A nanobody against a Corynebacterium DUF2218 domain-containing protein

The surface this nanobody covers on its target, a DUF2218 domain-containing protein from Corynebacterium, is built largely from helices, with contributions from a loop and from the strand near the C-terminus. It mixes hydrophobic side chains with histidines and charged residues. All structures and binding effects described here are computed rather than measured, and they may be mistaken.

Target sequence: MIVTSTARVSIDRPSRYAKQLTSHLGEKLSTSWDPEAERGSVVLVGKGPDHEDQRFAFDGSATCDLVAGDGVLLLHIESPASLVERFENVIGGHLVGFARRDEMKIAFRRGDGSEGLSFESV

Starting nanobody: EVQLVESGGGLVQPGGSLRLSCAASGFFIDFSIMSWVRQAPGKGLEWIGRIDDDDKTKYNPSLKSLVTISRDNSKNTLYLQMNSLRAEDTATYYCARFTYTNGGSYYWGQGTTVTVSS

Folding the sequences together gives this model.
Amino acid sequence: MIVTSTARVSIDRPSRYAKQLTSHLGEKLSTSWDPEAERGSVVLVGKGPDHEDQRFAFDGSATCDLVAGDGVLLLHIESPASLVERFENVIGGHLVGFARRDEMKIAFRRGDGSEGLSFESV
Amino acid sequence: EVQLVESGGGLVQPGGSLRLSCAASGFFIDFSIMSWVRQAPGKGLEWIGRIDDDDKTKYNPSLKSLVTISRDNSKNTLYLQMNSLRAEDTATYYCARFTYTNGGSYYWGQGTTVTVSS
Repeated sequence: MIVTSTARVSIDRPSRYAKQLTSHLGEKLSTSWDPEAERGSVVLVGKGPDHEDQRFAFDGSATCDLVAGDGVLLLHIESPASLVERFENVIGGHLVGFARRDEMKIAFRRGDGSEGLSFESV
Repeated sequence: EVQLVESGGGLVQPGGSLRLSCAASGFFIDFSIMSWVRQAPGKGLEWIGRIDDDDKTKYNPSLKSLVTISRDNSKNTLYLQMNSLRAEDTATYYCARFTYTNGGSYYWGQGTTVTVSS
């Protein structure tokens, strides 16, 4: 079952953080960033539930679309329900970790209206 | 459900070696900052070291020559290799996961006990 989770992150320089996120995660995942369109994605592709590598032992994929604009970074996740919390943690945890001394708050909301994970820079 | 389960503890002679394991579930260990911490009986917590999501490690300077942190990402498992063990290394050993939820939080396992006895 595919579920959605969305966060609207109010920050200065949203494209800079999106570029940093996609560059960092691109070492392990399939990512893209288009600086002119200010859009990108992070994709975790499953290799089947019997795969020995637990990180990829699921069917389908989990994706996070990134859209930057006017002081805002939009994060939109589509994920198998079993992975959505873990993927929120990958996306949100890394993004706030980059903030260093900038204030950043991320609050994911699921498509069914329930709360996802929330993150706050330290 | 997030779980951390430590194992590999037990009785060991001074001078011996042990490798402790921490099996993780509910999150991806290689996208996380993972730490080892120990608590000797009647003492406070002592930080051993950590491994970041980019595989960089940092160790307590007093323990650096005696310990190595590693992980097996495909098994979602963190390891602590300890060498040249002494009675002072008797402790309960915990793995810990750091998250930025609530401005920074640690998740702890239940621990595994190492006893170094002559």

Residues are numbered sequentially along each chain, not by an antibody scheme. Each candidate carries a mutation made on the baseline, meaning the best design so far. CDR1, CDR2 and CDR3 are the binder's variable loops.

1. T57I, in CDR2. The predicted interaction between the target and this variant is essentially unaffected. Neither the binder's Thr57 nor the isoleucine replacing it keeps up a contact with the target, so the added hydrophobic surface presumably has nothing to bury itself against. The starting design remains the baseline.

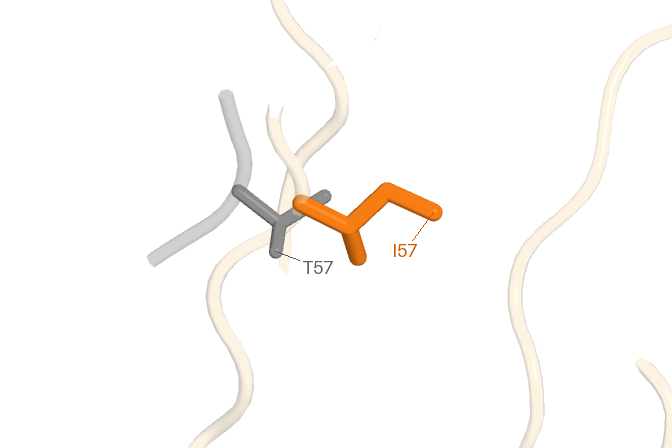
T57I, with no target residue near enough to draw; in the close-ups the old side chain is gray, the new one orange and target residues blue. The close-ups each come from a single predicted structure, whose polar contacts are dashed; the text follows the consensus of the predictions, so the two can differ.

2. D30Q, in CDR1, appears in the modelling to compromise binding. The binder's Asp30 forms salt bridges with target Lys28 and Arg55, along with a backbone hydrogen bond to that lysine. With glutamine, the complex cannot be modelled reliably. An amide can hydrogen bond but carries no charge, so weaker pairing with these basic residues is a likely cause. Asp30 stays.

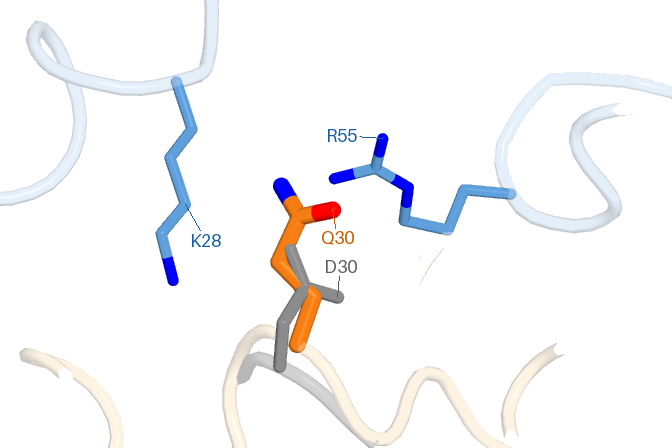
D30Q laid onto the earlier design's pose, with target Lys28 and Arg55.

3. R97G, in the binder's CDR3, is predicted to weaken binding. Arg97 hydrogen bonds to target Asn89, on a helix, whereas the glycine candidate has no dependable placement on the target. Removing the side chain rules out that bond and may also loosen the base of the loop; the two effects cannot be separated here. Arg97 is kept.

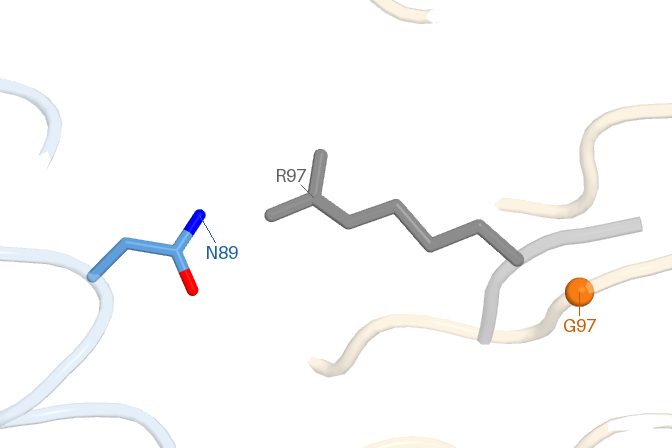
R97G, shown with target Asn89.

4. D53T, in CDR2. The computed interaction with the target suffers. The binder's Asp53 hydrogen bonds to target His24 and His94 and makes a backbone hydrogen bond with target Lys28. How the threonine variant sits is uncertain. A carboxylate can accept hydrogen bonds in several directions, and threonine's lone hydroxyl probably cannot bridge the histidines in the same way. The mutation is dropped.

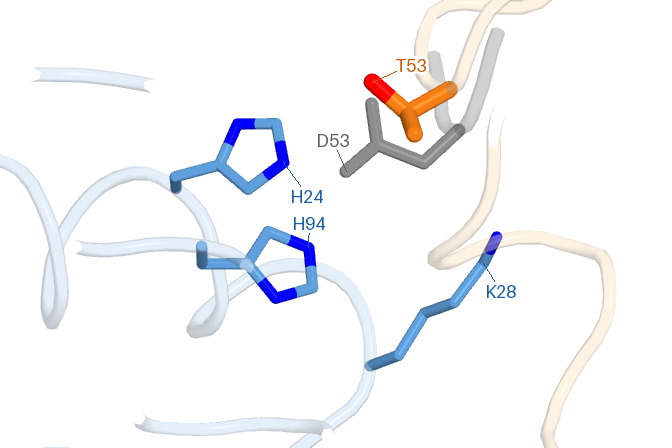
D53T, shown with target His24, Lys28 and His94.

5. Y100F, in CDR3, appears to reduce predicted binding. The binder's Tyr100 rests against target Val96, Gly97 and Val122. Phenylalanine keeps the ring and lacks only the hydroxyl, yet no trustworthy arrangement of the complex emerges. No hydrogen bond from that hydroxyl to the target is seen, so the contacts do not explain the loss. Tyr100 stays.

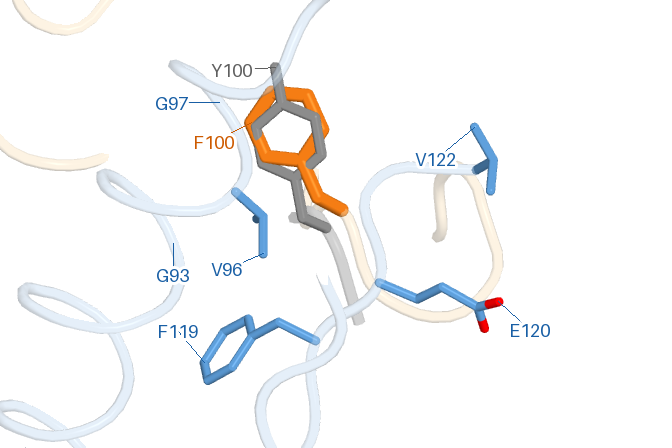
Y100F among target Gly93, Val96, Gly97, Phe119, Glu120 and Val122.

6. G104P, in the binder's CDR3, is predicted to strengthen binding greatly. Gly104 only grazes target Val122, while proline packs against both Ser121 and Val122 at the target's C-terminus. The binder's Tyr100 also shifts its packing from target Val122 to Ser121. Proline supplies a compact nonpolar ring and restricts the backbone, so it may both fill space and hold the loop in a suitable shape. This candidate becomes the baseline.

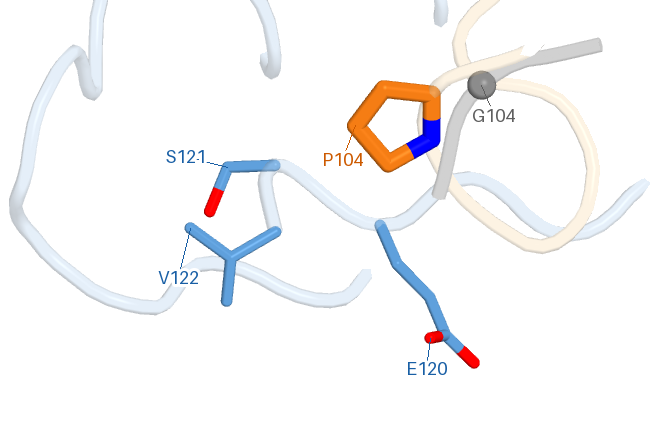
G104P beside target Glu120, Ser121 and Val122.

7. Y100R, in CDR3. The modelled interaction between the target and this variant suffers. In the new baseline, the binder's Tyr100 lies against target Val96, Gly97, Phe119 and Ser121, and its backbone hydrogen bonds to that of target Glu120. Arginine preserves most of this and adds a hydrogen bond to the Ser121 backbone, but loses the packing on Phe119. Taken with Y100F, this suggests that neither an aromatic ring alone nor a long polar side chain replaces tyrosine, which is retained.

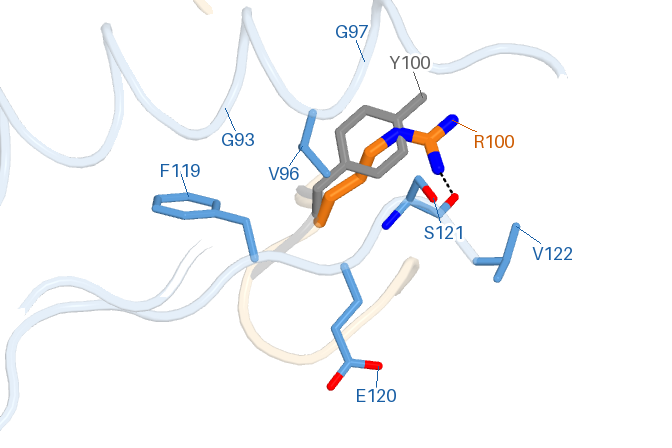
Y100R with target Gly93, Val96, Gly97 and Phe119 through Val122.

8. F28W, in CDR1, appears in the modelling to boost binding. The binder's Phe28 sits among target Leu44, Arg55, Arg86 and Val90. Tryptophan keeps these neighbours, reaches target Leu83 and Phe87 as well, and hydrogen bonds to target Gln54. The binder's framework residue Asn73 also gains a backbone hydrogen bond with Gln54. The larger indole probably fills this mostly hydrophobic pocket more completely, while offering an NH donor that phenylalanine lacks. The baseline now carries F28W and G104P.

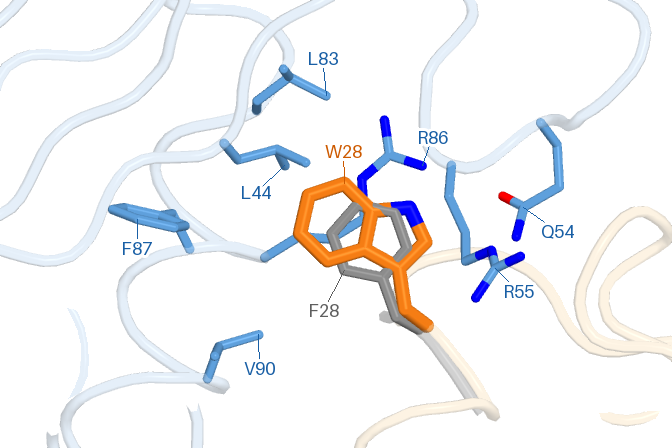
F28W among target Leu44, Gln54, Arg55, Leu83, Arg86, Phe87 and Val90.

9. D54S, in the binder's CDR2, is expected to leave binding about as it is. Asp54 has no lasting contact with the target, and serine only brushes target His24 and Glu27. Although it directly follows the binder's Asp53, this position seems to lie on the rim, where giving up a charge matters little. The baseline is unchanged.

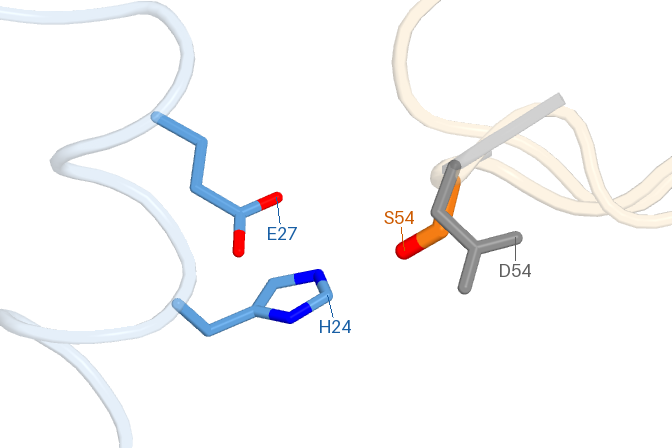
D54S near target His24 and Glu27.

10. T101V, in CDR3. The predicted interaction is largely unaffected. In the current baseline, the binder's Thr101 hydrogen bonds to target Asn89 and leans on target Phe119. Valine, similar in shape but without a hydroxyl, loses the bond, keeps Phe119 and adds target Leu117. The extra packing may offset the lost bond, or the bond may contribute little. The baseline keeps threonine.

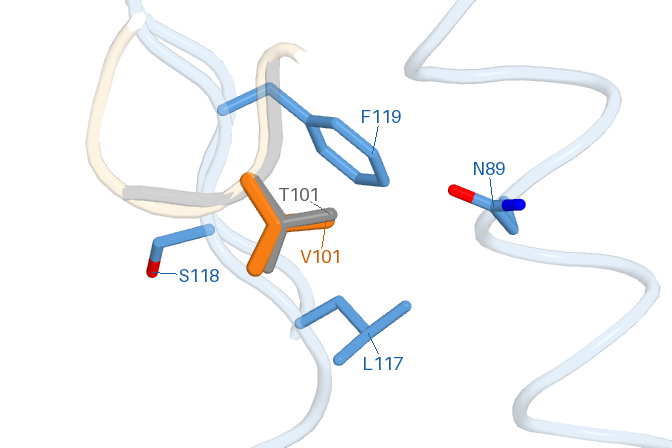
T101V with target Asn89, Leu117, Ser118 and Phe119.

11. N102I, in CDR3, appears to compromise computed binding severely. The binder's Asn102 pairs backbone to backbone with Ser118 on the target's strand. Isoleucine makes only glancing contact there, and the binder's Thr101 loses its hydrogen bond to target Asn89. A side chain can affect a bond it does not itself make: the β-branched isoleucine plausibly shifts the loop out of alignment with the strand. Asn102 stays.

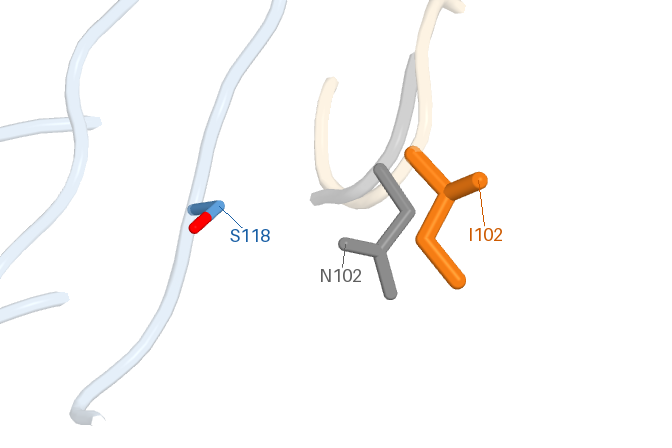
N102I beside target Ser118.

12. K58I, in the binder's CDR2, leaves predicted binding much the same. Neither lysine nor isoleucine engages the target consistently. As with T57I next door, the position seems to lie outside the interface, so even removing a charge has little effect. The mutation is not carried forward.

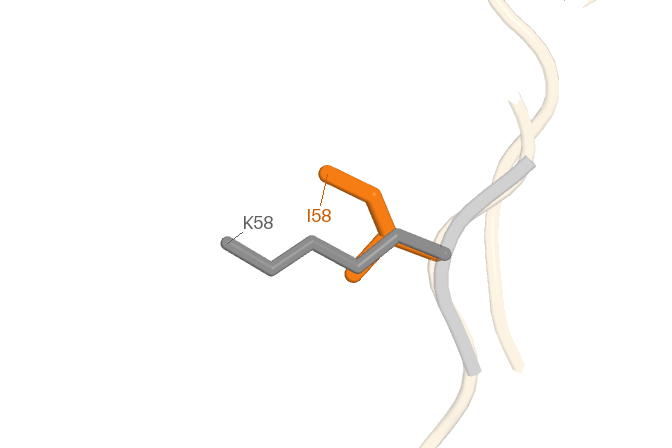
K58I, with no target residue close enough to be drawn.

13. D30E, in CDR1. The modelled interaction suffers badly. Like the binder's Asp30, glutamate contacts target Lys28 and Arg55 and keeps the backbone hydrogen bond, but its only salt bridge is to Arg55. Elsewhere, binder Trp28 and Asn76 lose their hydrogen bonds to target Gln54, as does binder Thr101 to target Asn89. The extra methylene probably misplaces the carboxylate and disturbs the wider fit. Together with D30Q, this suggests that both charge and length matter. Asp30 is retained.

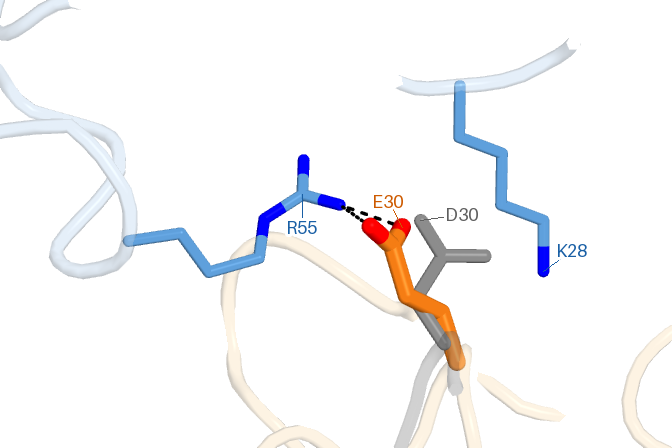
D30E with target Lys28 and Arg55.

14. P104Y, in CDR3, appears in the modelling to impair binding sharply. The binder's Pro104 fits against target Ser121 and Val122, but tyrosine holds only Val122. Binder Tyr100 also loses target Ser121, binder Trp28 loses target Phe87, and binder Arg97 no longer bonds to target Asn89. Since proline outperforms both a smaller and a larger residue, its particular shape and backbone restraint seem more important than bulk. Pro104 stays.

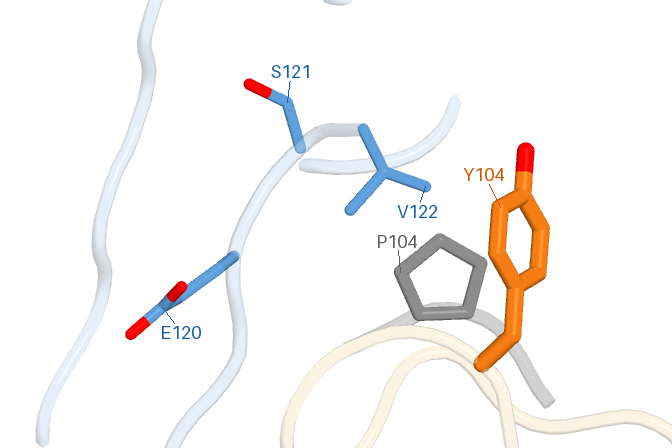
P104Y beside target Glu120, Ser121 and Val122.

15. F31I, in the binder's CDR1, is predicted to weaken binding greatly. Phe31 nestles among target Leu25, Lys28, Leu29, Val90 and His94, where helices meet. The isoleucine candidate cannot be positioned with confidence. Hydrophobicity alone is apparently insufficient, perhaps because a smaller, branched side chain cannot span the space that a flat ring occupies. The baseline stands.

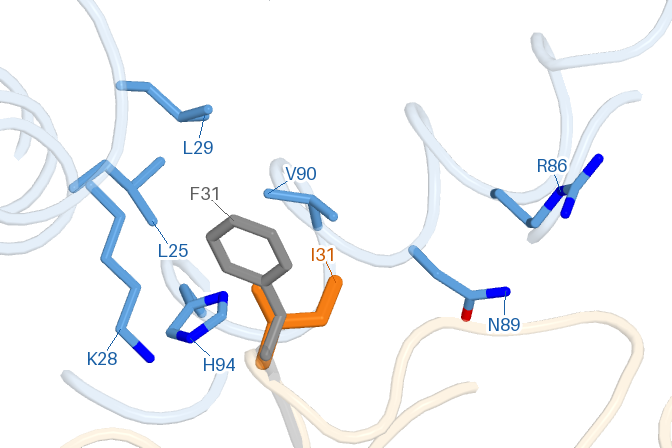
F31I laid onto the earlier design's pose, with target Leu25, Lys28, Leu29, Arg86, Asn89, Val90 and His94.

16. G103T, in CDR3. The computed interaction suffers heavily. The binder's Gly103 just skims target Glu120 and Val122, and threonine makes no stable contact. Binder Asp53 gains packing on target His94, but binder Tyr100 comes away from target Phe119, and the hydrogen bonds from binder Trp28 to target Gln54 and binder Arg97 to target Asn89 disappear. Direct contacts at this position hardly explain so large a loss; glycine may permit a turn that threonine resists. Gly103 is kept.

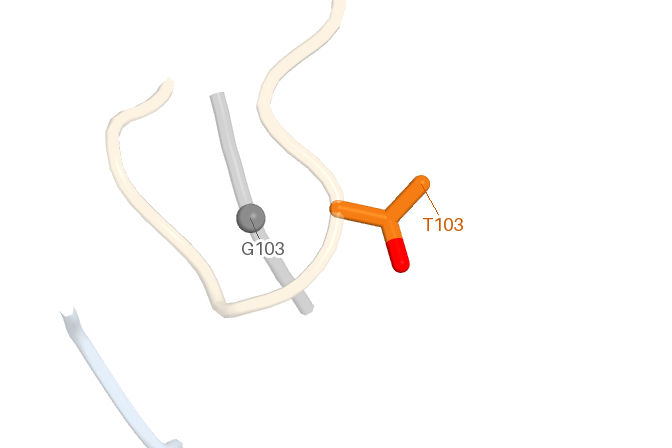
G103T, with the old binder laid onto the new pose and no target residue near enough to draw.

17. T101Y, in CDR3, appears to lower predicted binding. Tyrosine reaches target Leu117 but gives up both the hydrogen bond to target Asn89 and the packing on target Phe119 that the binder's Thr101 provides. Valine loses the same bond at no evident cost, so the likelier problem is that a bulky ring cannot sit against Phe119. Threonine remains.

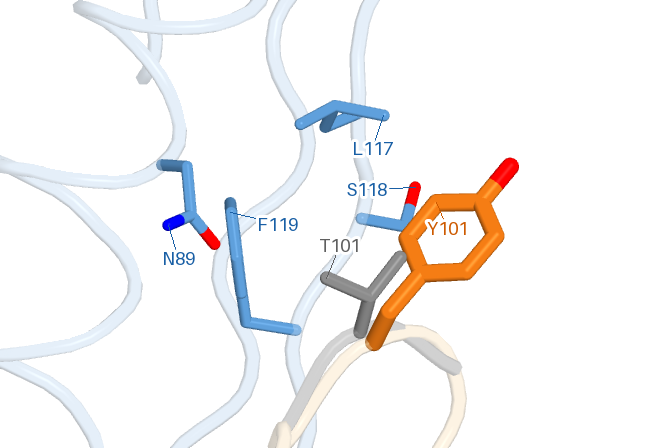
T101Y with target Asn89, Leu117, Ser118 and Phe119.

18. F31G, in the binder's CDR1, is expected to weaken binding drastically. Glycine maintains none of the ring's contacts with target Leu25, Lys28, Leu29, Val90 and His94. Binder Trp28 loses its bond to target Gln54 and trades target Leu83 and Arg86 for Leu29 and Phe56, while binder Gly26 gains a backbone hydrogen bond to target Asn89. This rearrangement suggests that the phenyl ring both fills its own site and anchors CDR1. Phe31 stays.

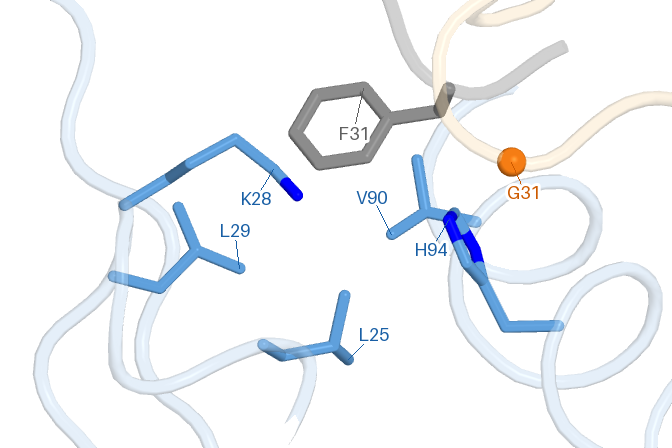
F31G among target Leu25, Lys28, Leu29, Val90 and His94.

The best design overall is candidate 8, which combines G104P and F28W. It is predicted to bind far better than the starting nanobody, and its interface is modelled with confidence.

Final nanobody: EVQLVESGGGLVQPGGSLRLSCAASGFWIDFSIMSWVRQAPGKGLEWIGRIDDDDKTKYNPSLKSLVTISRDNSKNTLYLQMNSLRAEDTATYYCARFTYTNGPSYYWGQGTTVTVSS

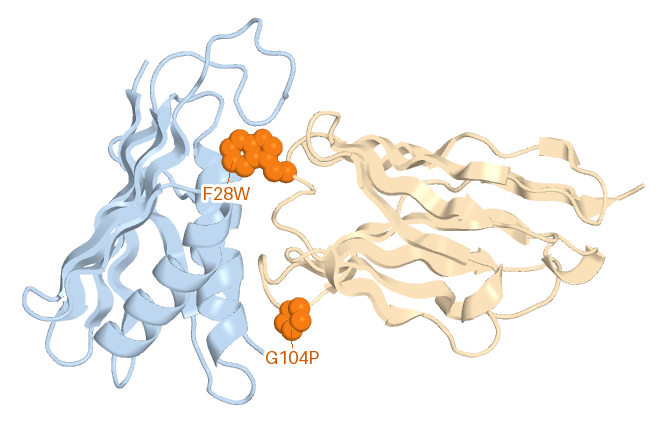
The final complex, with the target in pale blue, the binder in pale orange and the side chains changed by F28W and G104P as orange spheres.

Against the target's helices, the predictions favor large aromatic side chains alongside short acidic ones. In the binder, that means tryptophan at position 28, reaching target Leu83 and Phe87, and phenylalanine at 31, against target Leu25 and Val90. It also means aspartate at 30, pairing with target Lys28 and Arg55, and aspartate at 53, bridging target His24 and His94. The binder's framework residues Asn73, Ser74 and Asn76 engage the loop around target Gln54, though their preferences are untested.

In CDR3, the predictions favor arginine at 97 for target Asn89, tyrosine at 100, and a small branched residue, threonine or valine, at 101 against target Phe119. The binder's Asn102, Gly103 and Pro104 appear to shape the loop so that its backbone pairs with the target's last strand. Binder positions 54, 57 and 58 tolerate the mutations tried but show no predicted gain. The changes to avoid are shrinking the side chain at 31, neutralizing or lengthening the aspartate at 30, removing the carboxylate at 53, and putting bulky or branched replacements into positions 102 to 104.